The target is a CBM6 domain-containing protein from Streptomyces.

Target sequence: MNTRADFRMIRFNQRIGARTPPSGFVAGSSRYVGTETTAEEFEIDTAPVGDGYLVMQVYGVNFTGHRVLINGRDLPDFDIAAGPQGQVLWQTWMDPIEEGILKQGSNTIQIQHGTTSSRRVDNFIVRDVVVHWREAADGGTQDGGDAQNQW

Starting binder sequence: MSVEEVLDALFSSFKSSEISEDSKERFTALLKAAKAGKKVRVRLNESEVELLMIFMPELYIELGIQPQFAETKDGETYADISKVV

Here is the predicted structure of the unmutated complex.
Amino acid sequence: MNTRADFRMIRFNQRIGARTPPSGFVAGSSRYVGTETTAEEFEIDTAPVGDGYLVMQVYGVNFTGHRVLINGRDLPDFDIAAGPQGQVLWQTWMDPIEEGILKQGSNTIQIQHGTTSSRRVDNFIVRDVVVHWREAADGGTQDGGDAQNQW
Amino acid sequence: MSVEEVLDALFSSFKSSEISEDSKERFTALLKAAKAGKKVRVRLNESEVELLMIFMPELYIELGIQPQFAETKDGETYADISKVV
């Protein structure tokens, strides 16, 4: 099957964790949101085919187990990995989105602080996120008159 | 596909009016080196980071290259670009 890629970028810039971040944490212009980001909506114009991919910029993650929800569904195999112990730094992660999770039409994405038994609060920022998928392409289209990007 | 073919398709799909021709040439050279098996570290501006985030799944799928980004100091961003093992 001939396919082409498309994507949406979601600019969260939202900080999860304690209202007052710990020493050495650089919050910048991020918006404090408590334990979860807003659920950000994005449109997919043509039905996705196969797996998608999620690319996520995060800062200051110290624990694994935080949740990514697409269309309200937890992505249990997507792991926002902890950075090196004792360091607070930006990282970018990419993992697949299992086929069937993204749908034609309106989709949502949200990140939530994990609910592990540790009782510790993790302080982190979700900055930019890219949702990437492929879709059927017949004959191809080069110009962006549609909502899709061609690859 | 070649690096040039993948990048041409990606830049055709994305409005690149804000990306300098020097940046496009830099990406081409760096990705060719990475495809050839070199480990490449590059300093990126904000627009270049966004483009590589958008391109990252296609770089992985089509070229077997996995960029990893880390922002290290006051907005300076590095990408480590290498072949997938």

All structures and binding effects described here are computed predictions, and none has been measured.

The first design mutates binder serine 16 to histidine, at a loop position with no steady target contact. Predicted affinity is essentially unchanged. The histidine finds no partner either, and the starting binder remains the current lead.

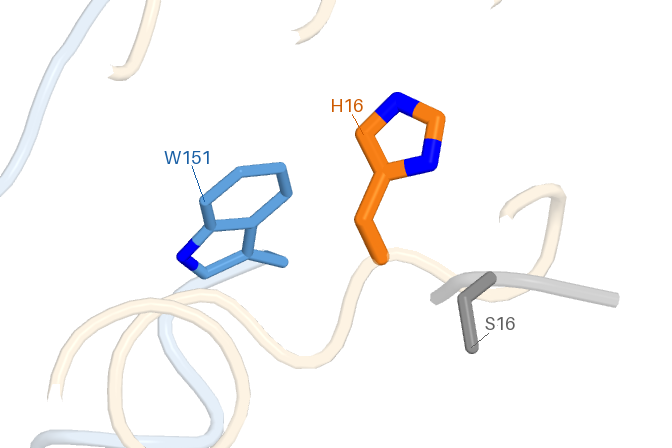
Serine 16 to histidine near target Trp151, with the old side chain gray, the new one orange and target residues blue. Dashes in these pictures mark polar contacts in a single prediction; the text goes by what most predictions agree on, which may be fewer bonds.

Next comes methionine 56 to valine in the binder's third helix, where the methionine rests against target Val55 and Met94. This is a poorer predicted binder. Valine keeps Met94 but loses Val55, probably because it is too short to span both.

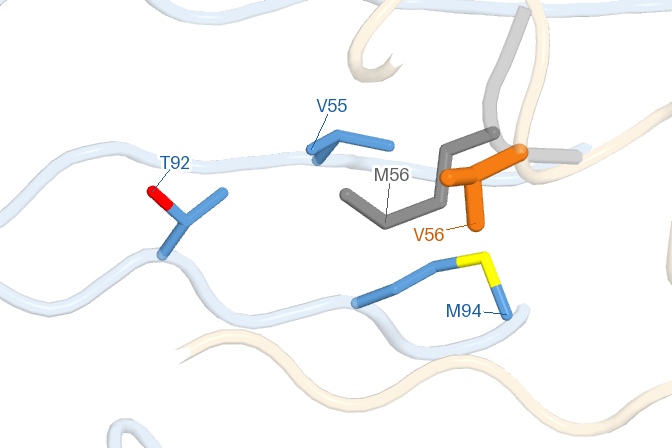
Methionine 56 to valine, with target Val55, Thr92 and Met94.

Leucine 10 to glycine removes a first-helix side chain that touches Trp151, the target's last residue. Predicted affinity holds about level, and the current lead stands. Glycine loses the contact, which suggests it is worth little.

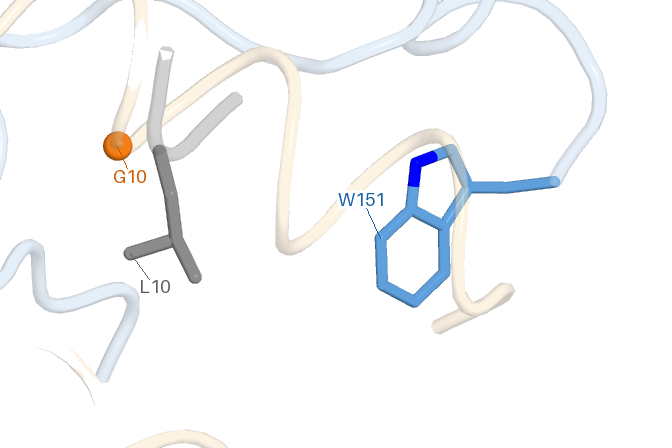
Leucine 10 to glycine beside target Trp151.

Two loop mutations come together, serine 13 to asparagine and glutamate 18 to lysine. Ser13 hydrogen-bonds to the backbone of target Gln150, while Glu18 has no steady partner. The design outperforms in silico and becomes the current lead. The binder shifts, with Asn13 hydrogen-bonding to target Asn149 and the Ala5 backbone, and Lys18 lying against target Trp151, near the like charge of Arg11. The new hydrogen bonds may help, but neither mutation is tested alone.

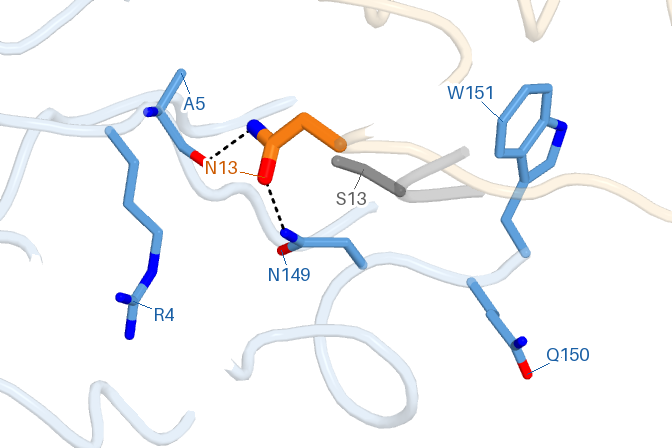
Serine 13 to asparagine, with target Arg4, Ala5, Asn149, Gln150 and Trp151.

In the binder's second strand, glutamine 68 to asparagine shortens a side chain that only grazes target Thr92. Predicted affinity hardly moves. Asparagine makes the same glancing contact, and the mutation is not kept.

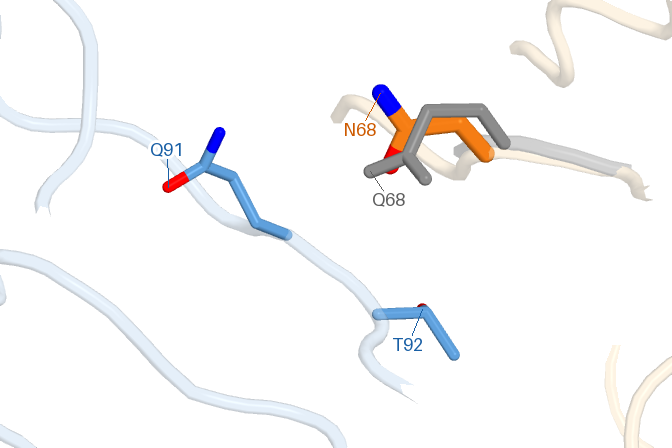
Glutamine 68 to asparagine, with target Gln91 and Thr92.

Phenylalanine 14 to valine alters a binder loop residue that lies across target Ala5, Asp6, Phe7 and Asn149. The mutation is expected to reduce affinity. Valine reaches only Phe7, so the ring's breadth seems to matter.

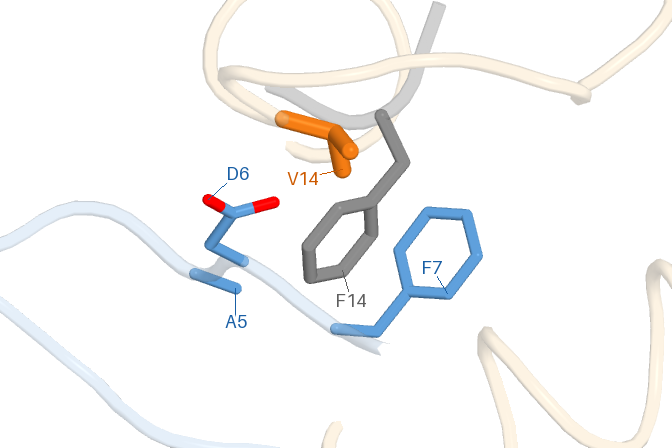
Phenylalanine 14 to valine, the old binder overlaid on the new pose, with target Ala5, Asp6 and Phe7.

The next design combines leucine 51 to tyrosine, glutamate 58 to glutamine and glutamine 68 to valine. Leu51 touches target Trp151, and Gln68 brushes Thr92. Glu58, in the third helix, contacts target Ala5, hydrogen-bonds to His132 and forms a salt bridge with Arg134. Predicted affinity is lower. Tyr51 and Val68 make no steady contacts, and Gln58 touches only target Trp151. Losing the charge pair is a plausible cause, though the three effects cannot be separated.

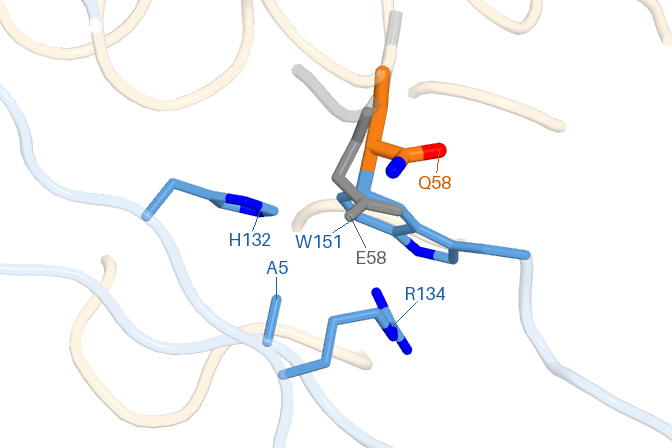
Glutamate 58 to glutamine, with target Ala5, His132, Arg134 and Trp151.

Serine 17 to tryptophan is tried with leucine 51 to methionine and isoleucine 54 to serine. All three old residues meet target Trp151, Ser17 only faintly, and Ile54 also covers Phe7 and Met9. The combination underperforms in silico. In a shifted pose, Trp17 and Ser54 touch target Phe7, while Met51 has no steady partner. A small polar serine may be a poor cover for this hydrophobic patch.

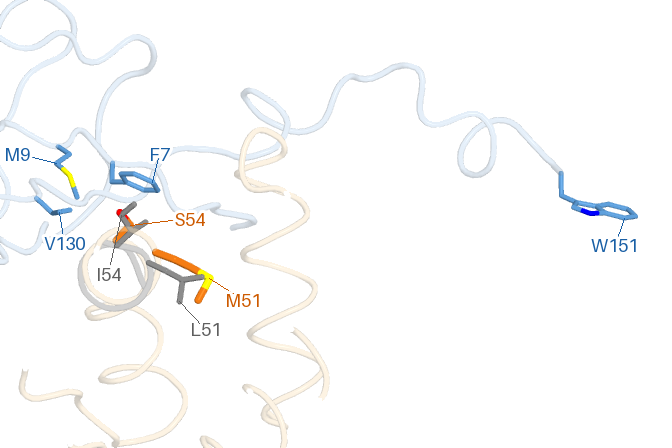
Isoleucine 54 to serine and leucine 51 to methionine, with target Phe7, Met9, Val130 and Trp151.

Methionine 56 to histidine, tyrosine 60 to arginine and glutamine 68 to asparagine follow as a group. In the current lead, Met56 contacts target Val55, Thr92 and Met94, Tyr60 leans on Met94, and Gln68 skims Thr92. Predicted affinity increases, and this becomes the current lead. His56 retains target Val55 and Met94, Arg60 retains Met94, and Asn68 now touches Gln91 and hydrogen-bonds to the backbone of Trp90 and Thr92. Binder Glu46 also gains a salt bridge with target Arg11. Since Asn68 alone made no difference earlier, any benefit from it presumably depends on its companions.

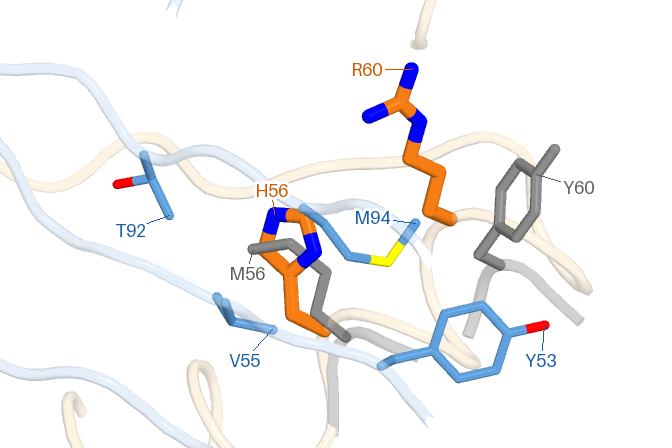
Methionine 56 to histidine and tyrosine 60 to arginine, with target Tyr53, Val55, Thr92 and Met94.

Asparagine 13 to leucine is paired with glutamate 50 to methionine. Asn13 now sits against target Arg4 and bonds backbone to backbone with Ala5, while Glu50, in the third helix, touches Met9 and pairs with Arg11. The result is a much poorer predicted binder. Leu13 preserves the backbone bond and Met50 still meets target Met9, but the salt bridge is gone, and binder Lys15 loses target Thr46 and Glu135. The missing acid is a likely contributor, although the leucine may share the blame.

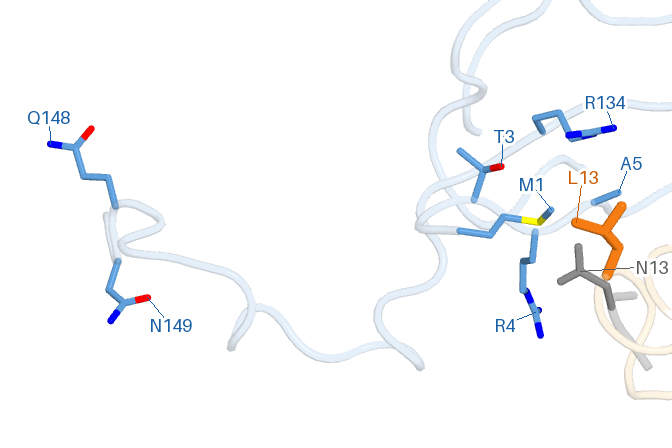
Asparagine 13 to leucine, with nearby target residues including Arg4, Ala5 and Arg134.

Glutamate 58 to phenylalanine, on its own, replaces the acid that engages target His132 and Arg134. Predicted affinity decreases sharply. The ring lies against target Trp151 instead, and binder Asn13 loses its backbone bond to Ala5. Binder Met53 and Ile54 gain backbone hydrogen bonds to target His132, but these apparently cannot replace a carboxylate that both accepts a hydrogen bond and balances a positive charge.

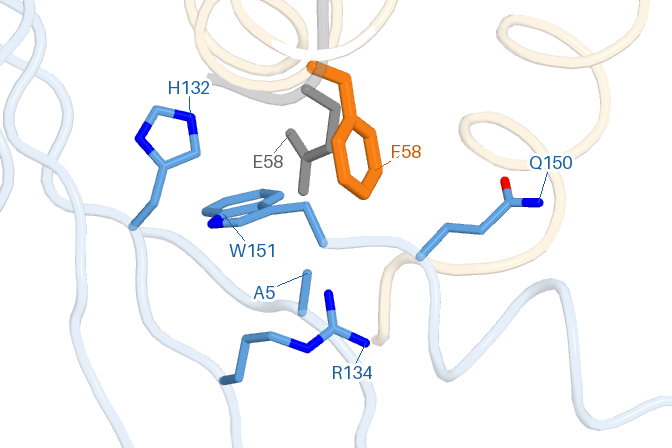
Glutamate 58 to phenylalanine, with target Ala5, His132, Arg134, Gln150 and Trp151.

Another design brings together alanine 9 to leucine, glutamate 58 to alanine and asparagine 68 to glutamine. Ala9 has no steady contact, Glu58 holds target His132 and Arg134, and Asn68 bonds to the Trp90 and Thr92 backbone. It underperforms badly in silico. Leu9 merely grazes target Asn149 and Trp151, Ala58 touches only Trp151, and Gln68 keeps the Thr92 bond but loses Trp90. The outcome fits a need for the acid at 58, without isolating it.

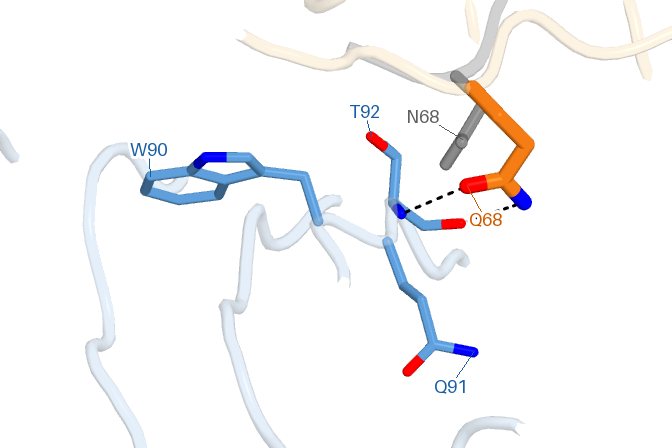
Asparagine 68 to glutamine, with target Trp90, Gln91 and Thr92.

Phenylalanine 14 to asparagine puts a small amide in place of the ring, which now spans target Ala5, Asp6, Phe7 and His132. Predicted affinity is far lower. Asn14 makes no steady contact, and its neighbor Lys15 loses target Arg4 and a backbone bond to Ala5. The ring probably anchors this stretch of loop.

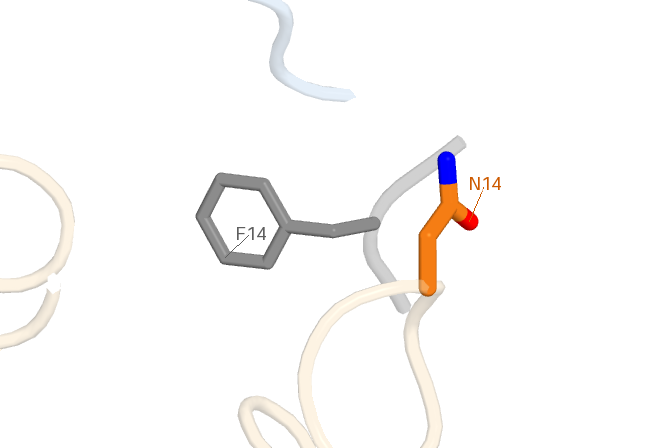
Phenylalanine 14 to asparagine, the old binder overlaid on the new pose, with no target residue near enough to draw.

Phenylalanine 14 to valine returns, this time in the current lead, with its ring against those same target residues. The mutation is expected to reduce affinity greatly. Valine again reaches only target Phe7, and binder Lys15 loses its salt bridge with Asp45. Hydrophobic character without size seems insufficient here.

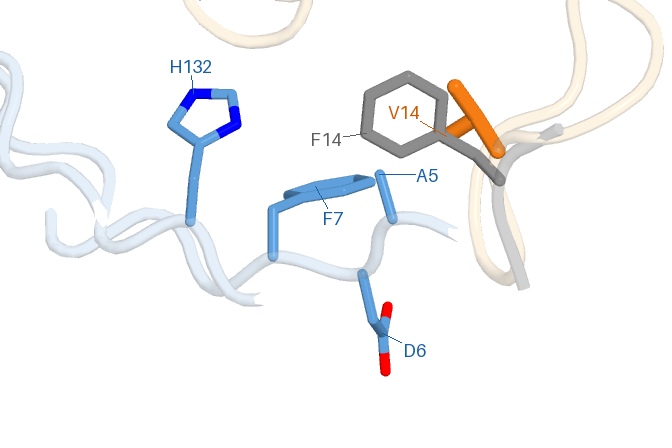
Phenylalanine 14 to valine, with target Ala5, Asp6, Phe7 and His132.

Methionine 53 to leucine changes a third-helix residue that nestles among target Val55, Gln57, Asp128 and Val130. Despite the similar chemistry, this is a far poorer predicted binder. Leucine keeps only Gln57 and picks up Met9, while binder Ala70 loses target Trp90. The site likely needs methionine's flexible, unbranched reach.

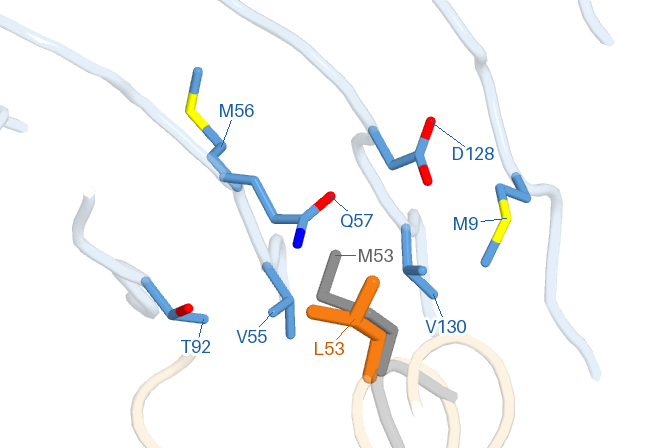
Methionine 53 to leucine, with target residues including Met9, Val55, Gln57, Asp128 and Val130.

Serine 12 to arginine accompanies phenylalanine 69 to arginine. Ser12 has no steady partner, whereas Phe69, in the second strand, lies against target Gln57 and Thr92 and hydrogen-bonds to Thr92 through its backbone. Predicted affinity decreases steeply. Arg12 finds no partner, and Arg69 keeps the backbone bond but sits beside target Arg127. Repulsion there may contribute, as may binder Asn13 losing target Arg4 and Ala5.

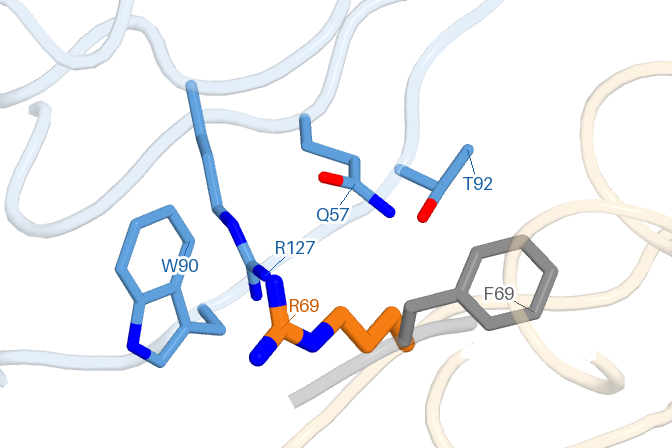
Phenylalanine 69 to arginine, with target Gln57, Trp90, Thr92 and Arg127.

Glutamate 50 to aspartate shortens the acid that touches target Met9 and pairs with Arg11. This is a better predicted binder and becomes the current lead. Aspartate keeps both interactions, though it also lies near the like charge of target Asp128. The contacts do not explain the gain, but a less flexible side chain might cost less to hold in place.

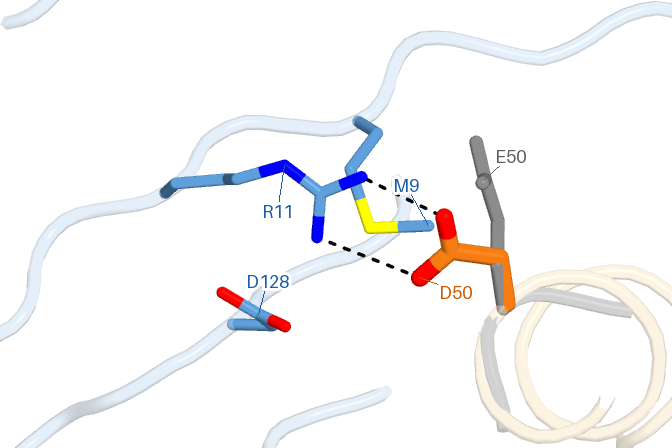
Glutamate 50 to aspartate, with target Met9, Arg11 and Asp128.

Phenylalanine 14 to valine, serine 16 to histidine and glutamate 58 to phenylalanine are then combined. Phe14 covers target Ala5, Phe7 and His132, Ser16 lightly brushes Asp6 and Phe7, and Glu58 engages His132 and Arg134. Predicted affinity is much lower. Val14 and His16 touch only target Phe7, and Phe58 only Trp151, which agrees with the losses seen separately at 14 and 58.

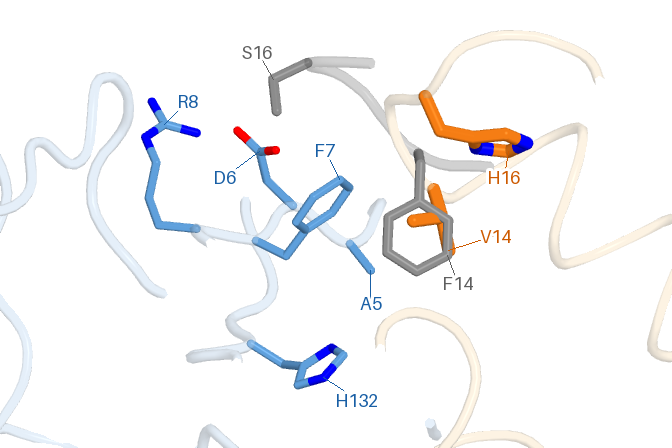
Phenylalanine 14 to valine and serine 16 to histidine, with target Ala5, Asp6, Phe7, Arg8 and His132.

The best design overall is the one that introduced Asp50, and it also carries Asn13, Lys18, His56, Arg60 and Asn68. It is a far better predicted binder than the start, with a confidently modelled interface.

Final binder sequence: MSVEEVLDALFSNFKSSKISEDSKERFTALLKAAKAGKKVRVRLNESEVDLLMIFHPELRIELGIQPNFAETKDGETYADISKVV

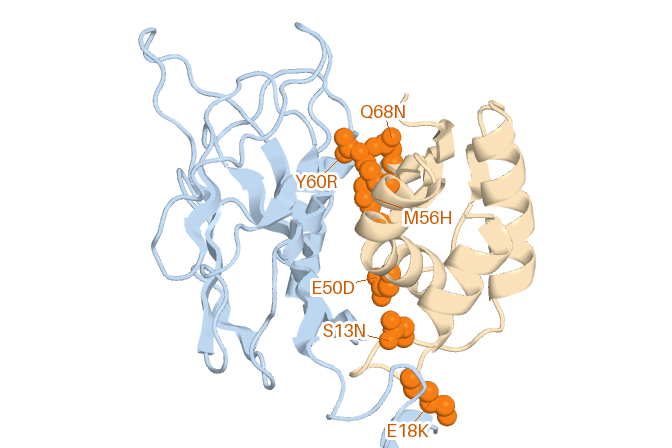
The final complex, with the target pale blue, the binder pale orange and side chains that differ from the start as orange spheres.

For this target, the predictions favor a large aromatic ring at binder position 14 over target Ala5, Phe7 and His132, methionine at 53 reaching Val55 and Val130, and glutamate at 58 facing His132 and Arg134. They also favor an acid at 50 beside target Arg11, preferably aspartate, and a side chain at 56 long enough to reach both Val55 and Met94. With less direct support, they favor a hydrophobic residue at 54 against target Phe7, and Asn68 and Phe69 along the strand around Thr92. The changes to avoid are shrinking 14, branching 53 or 56, removing either acid and, probably, placing a positive charge at 69 near target Arg127. Contact with target Trp151 appears to be no substitute for these interactions.